Student: The target is a DNA binding HTH domain-containing protein from a Gammaproteobacteria bacterium: MSKVVPPVPTVAEFPINFKQSVQDYEVGLIKNALAASQFNQKKTAEALGVTYHQLRGLLKKYDLLDND

The starting antibody Fv, numbered sequentially along each chain, is: VH: EVQLVESGAEVKKPGASVKVSCKASGYTFTDYEIHWVRQAPGQRLEWMGWIVPEVDNKKYSQKFQDRVTITRDTSASTAYMELSSLRSEDTAIYYCARFPYYPYDPNYPPDAYGQVYWGQGTLVTVSS VL: QSALTQPASVSGSPGQSITISCTGTSSNIGGIYYVSWFQQHPGKAPKLMLYDDSKRPSGVSSRFSGSKSGNTASLTISGLQAEDEADYYCSSEAGGNTDVFGGGTKLTVL

Structure prediction before any mutation:
Amino acid sequence: MSKVVPPVPTVAEFPINFKQSVQDYEVGLIKNALAASQFNQKKTAEALGVTYHQLRGLLKKYDLLDND
Amino acid sequence: EVQLVESGAEVKKPGASVKVSCKASGYTFTDYEIHWVRQAPGQRLEWMGWIVPEVDNKKYSQKFQDRVTITRDTSASTAYMELSSLRSEDTAIYYCARFPYYPYDPNYPPDAYGQVYWGQGTLVTVSS
Amino acid sequence: QSALTQPASVSGSPGQSITISCTGTSSNIGGIYYVSWFQQHPGKAPKLMLYDDSKRPSGVSSRFSGSKSGNTASLTISGLQAEDEADYYCSSEAGGNTDVFGGGTKLTVL
């Protein structure tokens, strides 16, 4: 019952677009938090640990304000 | 010393288009929204639209949506507003303004100073 | 059309306090959105006097204060001075990624 040395970490498929990958992850977090907060933007900001103004800026940047 | 410098006054005929430029300096152009607001003589301020220069994302007022195009050139730190199919009621002063944008950066907490910086305004006169 | 209603004019004497109202709807002022107030002297670009309903930018006198209740925001100027004579505009973000201005209020200092 010995644990084998863990395999080499799985390498992502490089090359990637680093900026786009980070942006895609941020968008995913924001969308999930919006849905979990029933699209209440102040609650969404709280869930993401950002200020309301930071959230509004991100929503404008990523074109996510059209859910009104 | 944030500064927005707009292009010079223009005289246009009905049916023409106008493109106003707004050159930014004294800050990182891509970090802040640019808004376009106009004011006809003796009239109230009218919001026309905004742009997020970093990603070229933009929104327009429903009133102007059919005729306005807002663009930017990040290498020149310049925003543009083009209004087509001009009419006499489009005679106004056109302002660009840098509104607060609160970038998320865990190493630099947001600084909500609430400052809005305006261009000097561009008079566009539409007459036949 | 403006979704924010302001009185067309208000007046006061030096030293008085005056209040300018800005009434919107649940889709702007009455919702989650913050109200800003702008001062505009003739021939000049607007100047931000209040943001986030009641916060003052650096360099703005504490004589300017703001509040919001329901669908109505208010700008109060205490200790009225001659240089306060100007047009005042409220603004709010609105649903659909848009902004909206009030119709403006001319303040006359008598």

Tutor: Every structure and binding outcome here comes from computation rather than experiment.

Student: With H: and L: marking the antibody's chains and target residues unprefixed, H:Tyr102 rests against His53 and Gln54, while L:Asp52 touches and hydrogen-bonds to His53. Should I expect H:Tyr102Phe with L:Asp52Gln to boost binding?

Tutor: No, expect a decline. The variant has no reliable modelled pose, so contacts cannot explain the loss, and either substitution could be responsible.

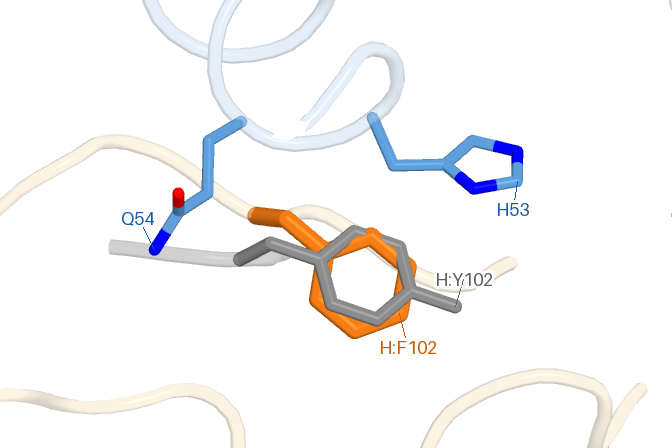
H:Tyr102Phe is shown beside target His53 and Gln54, with the old side chain gray, the new one orange and target residues blue. Dashes in these pictures mark polar contacts in a single prediction; the description keeps to bonds found in a majority of the models.

Student: H:Asn57 hydrogen-bonds to the Lys60 backbone and touches Asp63; L:Ile32 lies against Gln41 and Lys42. Do H:Asn57Ser and L:Ile32Tyr undermine what the starting design does well?

Tutor: No, they are predicted to build on it, and this variant becomes the parent sequence. Serine keeps the backbone bond, while tyrosine extends its position's reach to Asn40 and Tyr52. The ring's broader coverage may explain the gain, though neither substitution appears alone.

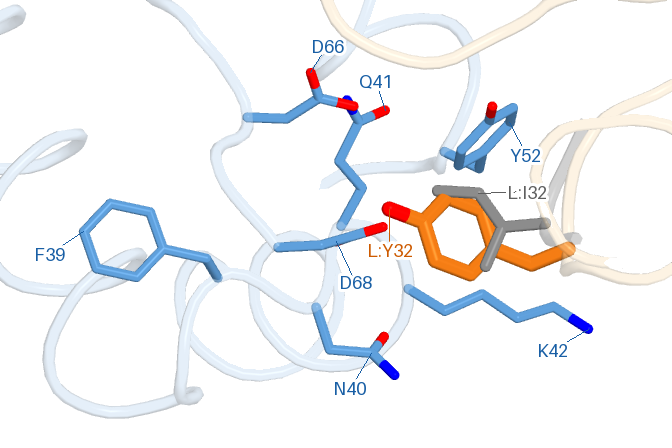
L:Ile32Tyr is shown among target residues including Asn40, Gln41, Lys42 and Tyr52.

Student: H:Tyr104, in CDR-H3, contacts Val50 and Leu58. Suppose H:Tyr104Asn were present. Would the antibody become a poorer binder?

Tutor: No, a better one by prediction, so it carries forward. Asparagine trades those nonpolar contacts for a hydrogen bond to Lys61, and neighboring H:Pro103 settles against Gly57 and Leu58. A smaller polar residue may let the loop fit more closely.

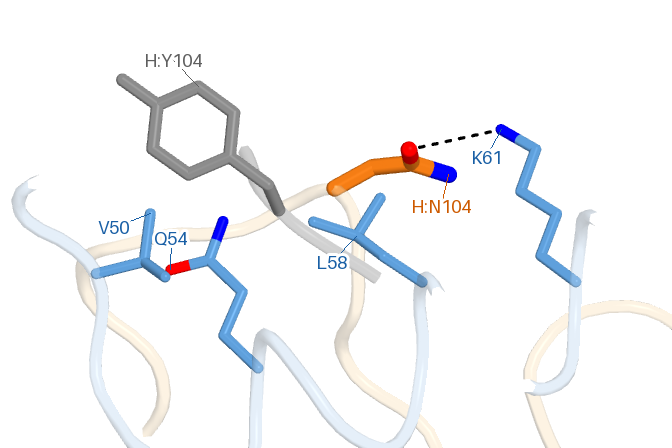
H:Tyr104Asn is shown with target Val50, Gln54, Leu58 and Lys61.

Student: H:Lys59 forms a salt bridge with Asp63 and a hydrogen bond to the Leu65 backbone, and L:Asn97 touches Lys60. Is H:Lys59Asp with L:Asn97Thr likely to strengthen binding?

Tutor: No, expect a steep decline. No trustworthy pose emerges. Aspartate near Asp63 could turn attraction into repulsion, but its effect cannot be separated from the threonine's.

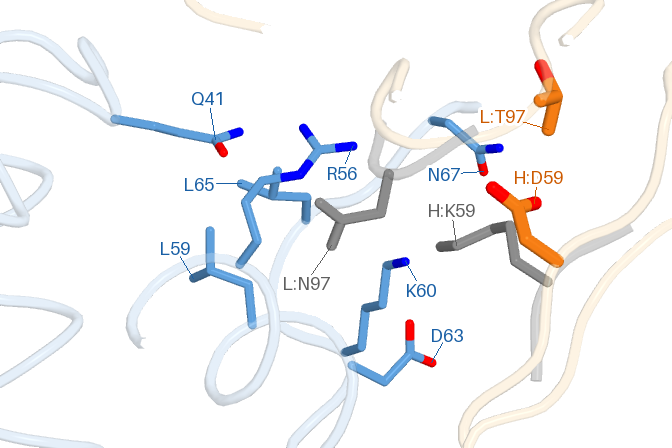
L:Asn97Thr and H:Lys59Asp are laid onto the parent sequence's pose, near target residues including Lys60, Asp63 and Leu65.

Student: L:Tyr34, in CDR-L1, sits against Tyr52 and His53. Does L:Tyr34Arg undermine the parent sequence?

Tutor: Yes, it severely undermines predicted binding. Arginine still touches Tyr52 and hydrogen-bonds to His53, but H:Tyr108 loses its hold on Thr51. A flexible, charged chain seems a poor replacement for a ring beside two aromatic residues.

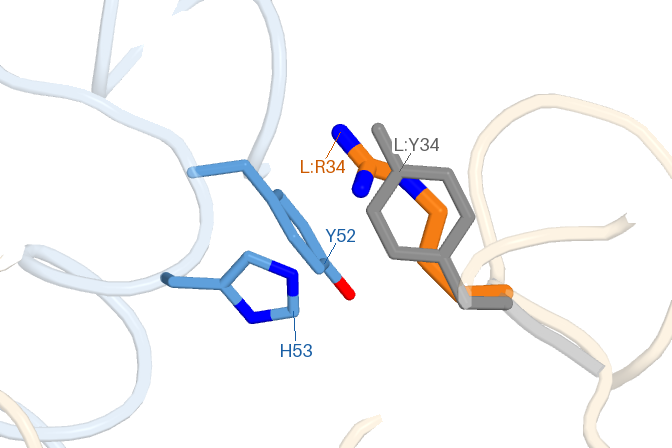
L:Tyr34Arg is shown beside target Tyr52 and His53.

Student: L:Gly95, in CDR-L3, has no consistent contact with the target. With L:Gly95Lys, would this be a poorer binder?

Tutor: No, it is predicted to be about as good as before, and the parent sequence stays. Lysine reaches Asn67, and nearby hydrogen bonds form while other contacts disappear. These exchanges may simply balance out.

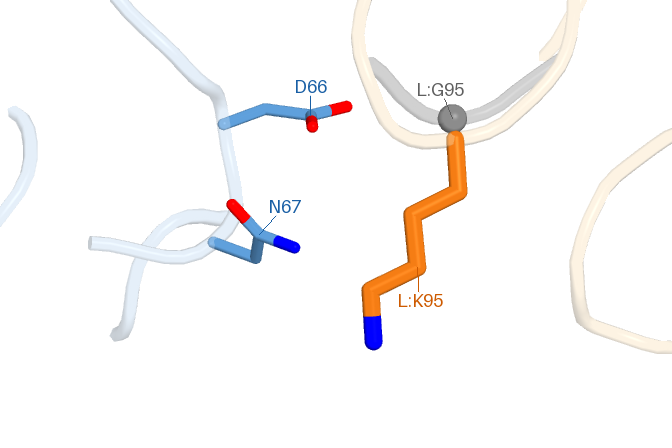
L:Gly95Lys is shown with target Asp66 and Asn67.

Student: In CDR-H2, H:Trp50 leans on Lys60 and H:Val55 on Lys61. Should I expect a boost from H:Trp50Asp with H:Val55Gln?

Tutor: No, expect a large drop, with no dependable pose to inspect. An acid near lysines sounds attractive, but lysine also has a long hydrocarbon stem. Losing nonpolar cover for those stems could be costly, though neither substitution can be singled out.

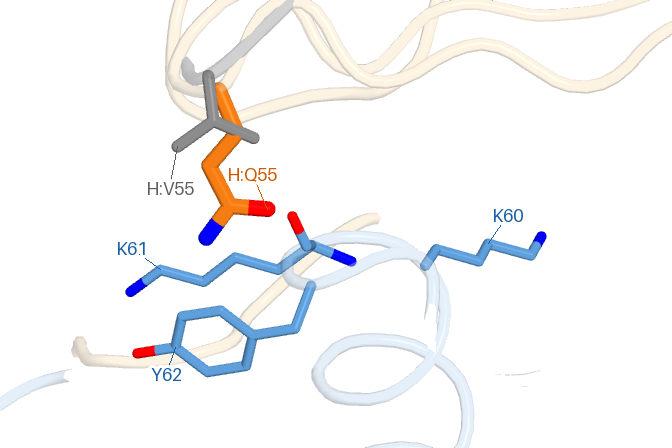
H:Val55Gln is laid onto the parent sequence's pose beside target Lys60, Lys61 and Tyr62.

Student: Does L:Tyr34Asp, replacing the ring against Tyr52 and His53, weaken what the parent sequence achieves?

Tutor: Yes, predicted binding falls sharply. Aspartate gains a salt bridge with Lys42 but leaves both aromatic partners, and L:Tyr32 loses Gln41. The charge pair apparently cannot repay the lost packing.

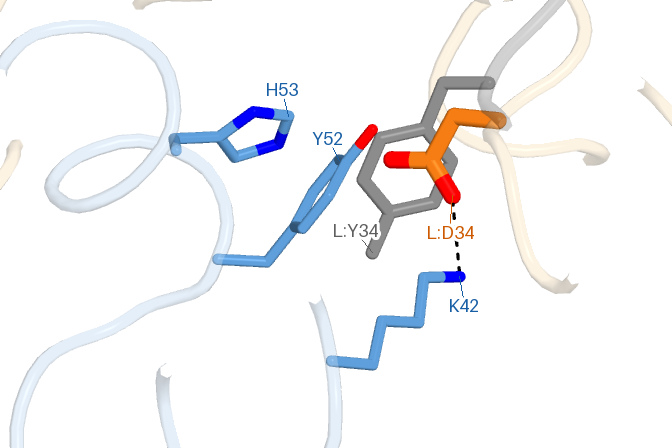
L:Tyr34Asp is shown with target Lys42, Tyr52 and His53.

Student: H:Tyr113 also touches His53. Suppose the antibody carried H:Tyr113Asp. Would it bind less well?

Tutor: No, computed binding is about the same, and the substitution is not kept. Aspartate makes no lasting contact, but H:Tyr102 now meets His53, perhaps compensating for the missing ring.

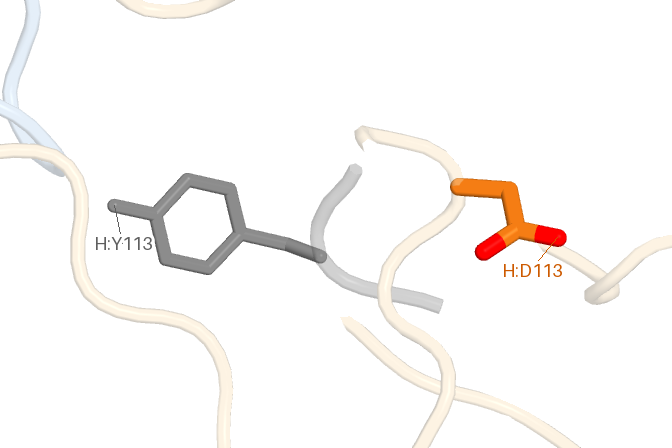
H:Tyr113Asp is shown with the old binder laid onto the new pose and no target residue close enough to draw.

Student: H:Pro103 lies against Gly57 and Leu58, and its backbone hydrogen-bonds to Gln54. Should H:Pro103Asp improve binding?

Tutor: No, expect a major decline. Aspartate keeps Leu58 and forms a salt bridge with Lys61, but the Gln54 bond and Gly57 contact vanish. Proline's rigidity may hold CDR-H3 in a shape that suits this target helix.

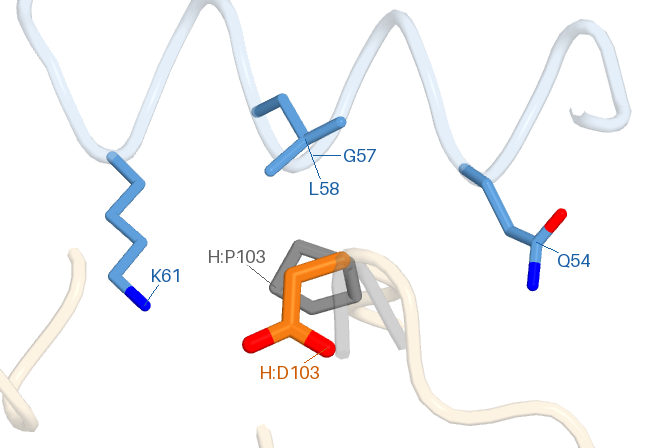
H:Pro103Asp is shown with target Gln54, Gly57, Leu58 and Lys61.

Student: L:Asp52 both presses against His53 and hydrogen-bonds to it. Does L:Asp52Asn undercut the parent sequence?

Tutor: Yes, the prediction is weaker binding. Asparagine retains the hydrogen bond but loses the packing. Since the two side chains are similar in size, the negative charge may be what suits the histidine.

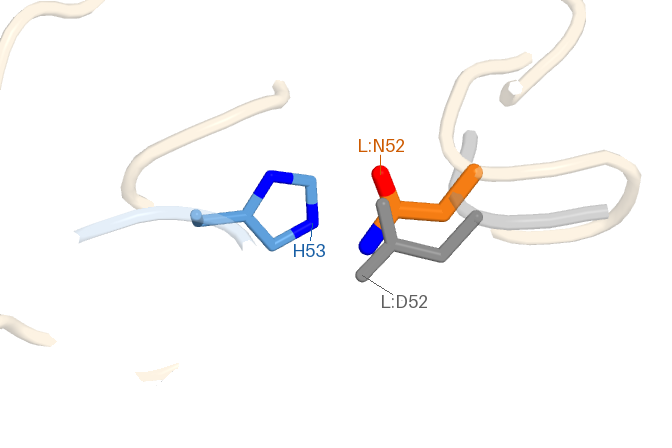
L:Asp52Asn is shown beside target His53.

Student: H:Asn104 hydrogen-bonds to Lys61, and L:Asn97 contacts Lys60. Suppose H:Asn104Asp and L:Asn97Phe were present. Would binding suffer?

Tutor: No, it is predicted to improve, making this the new parent sequence. Aspartate forms a salt bridge with Lys61, despite sitting near the similarly charged Glu26. Phenylalanine nestles among Arg56, Leu59, Lys60 and Leu65. Charge pairing, nonpolar burial or both may outweigh the loss of H:Lys59's bonds to Asp63 and Leu65.

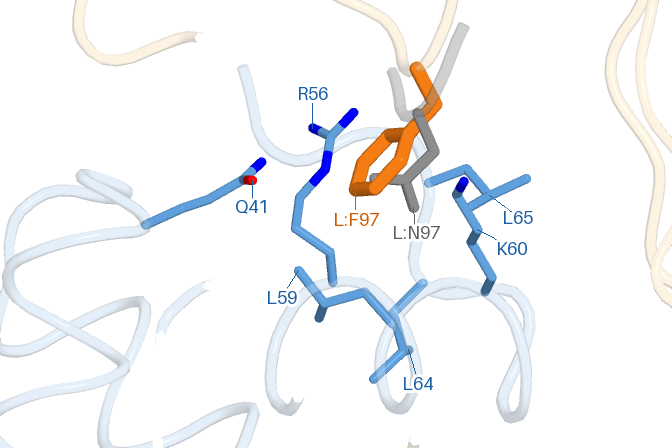
L:Asn97Phe is shown among target residues including Arg56, Leu59, Lys60 and Leu65.

Student: L:Asp52 still holds His53, while L:Gly95 only grazes Asp68. Should I expect L:Asp52Gly with L:Gly95Gln to boost binding?

Tutor: No, expect it to be much weaker. Glutamine touches Asp68 and hydrogen-bonds to its backbone, but glycine lets go of His53. That loss is a plausible cause given the L:Asp52Asn result, although this pair does not isolate it.

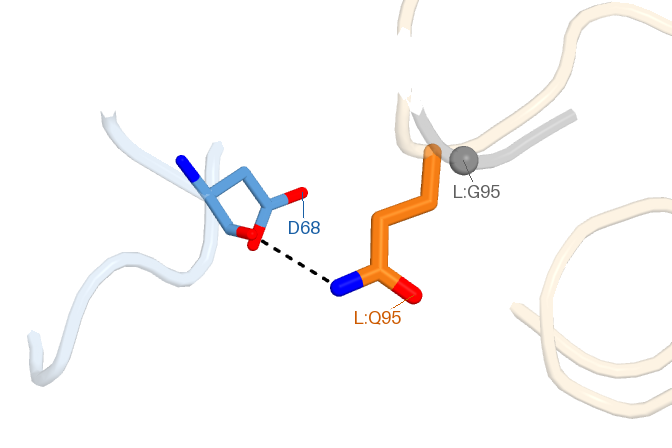
L:Gly95Gln is shown beside target Asp68.

Student: H:Ser57 bonds to the Lys60 backbone, and L:Tyr34 rests on Tyr52 and His53. Do H:Ser57Leu and L:Tyr34Ala undermine the parent sequence?

Tutor: Yes, modelled binding declines. Leucine exchanges the hydrogen bond for contacts with Lys60, Asp63 and Leu65, while alanine falls short of the target. The missing ring probably matters; leucine's own effect remains unknown.

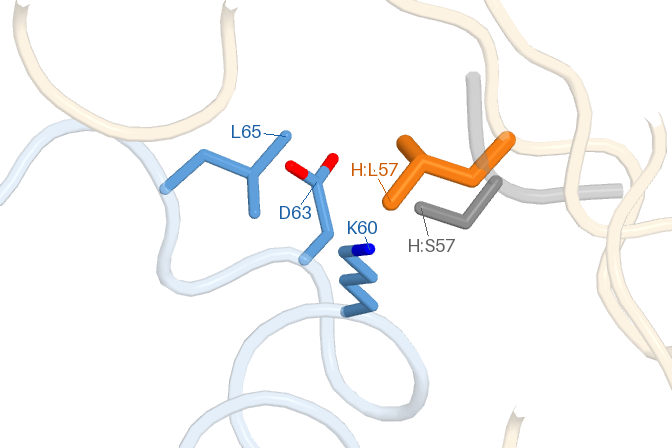
H:Ser57Leu is shown with target Lys60, Asp63 and Leu65.

Student: Suppose L:Tyr34Glu replaced that same ring beside Tyr52 and His53. Would the antibody be a poorer binder?

Tutor: Yes, a far poorer one in the predictions. Glutamate forms a salt bridge with Lys42 and still touches Tyr52, but loses His53. Again, charge seems unable to stand in for aromatic packing.

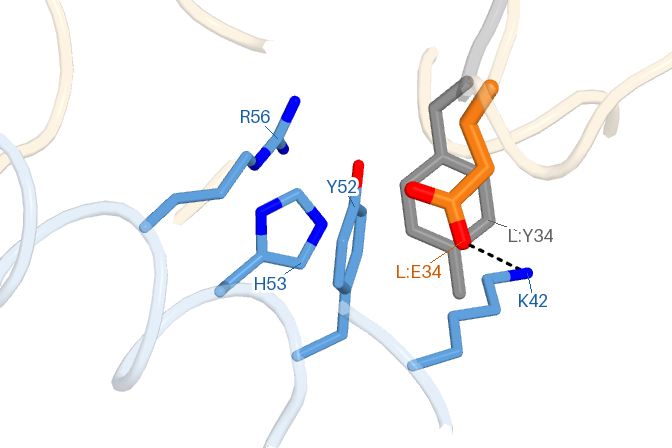
L:Tyr34Glu is shown with target Lys42, Tyr52, His53 and Arg56.

Student: Which design comes out best overall?

Tutor: The one carrying H:Asn57Ser, H:Tyr104Asp, L:Ile32Tyr and L:Asn97Phe. Its interface is confidently modelled, and it is predicted to bind far better than the start: VH: EVQLVESGAEVKKPGASVKVSCKASGYTFTDYEIHWVRQAPGQRLEWMGWIVPEVDSKKYSQKFQDRVTITRDTSASTAYMELSSLRSEDTAIYYCARFPYYPDDPNYPPDAYGQVYWGQGTLVTVSS VL: QSALTQPASVSGSPGQSITISCTGTSSNIGGYYYVSWFQQHPGKAPKLMLYDDSKRPSGVSSRFSGSKSGNTASLTISGLQAEDEADYYCSSEAGGFTDVFGGGTKLTVL

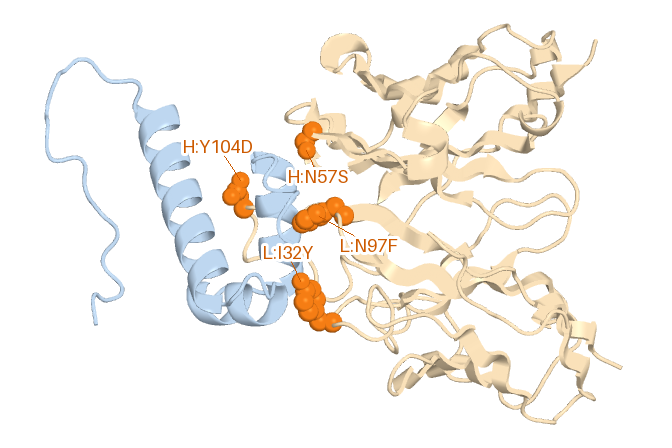
The whole final complex is shown with the target pale blue, the binder pale orange and side chains that differ from the start as orange spheres.

Student: What does this target want from a binder?

Tutor: Around Tyr52 and His53, the predictions favor the ring of L:Tyr34 and the acid of L:Asp52, both supported by single substitutions. Along the helix from Gln54 to Lys61, they favor rigid H:Pro103 followed by a short polar or acidic residue at H:104 that reaches Lys61.

With less certainty, because the evidence comes from paired substitutions, they favor aromatic side chains at L:32, spanning Asn40 to Lys42, and at L:97, against Leu59 and Leu65. The same caution applies to keeping nonpolar H:Trp50 and H:Val55 against the two lysines, and a small hydrogen-bonding residue at H:57.

L:Gly95Lys and H:Tyr113Asp appear tolerated without helping. The main thing to avoid is trading close packing for charge: at L:34 and H:103, new salt bridges come with much weaker predicted binding.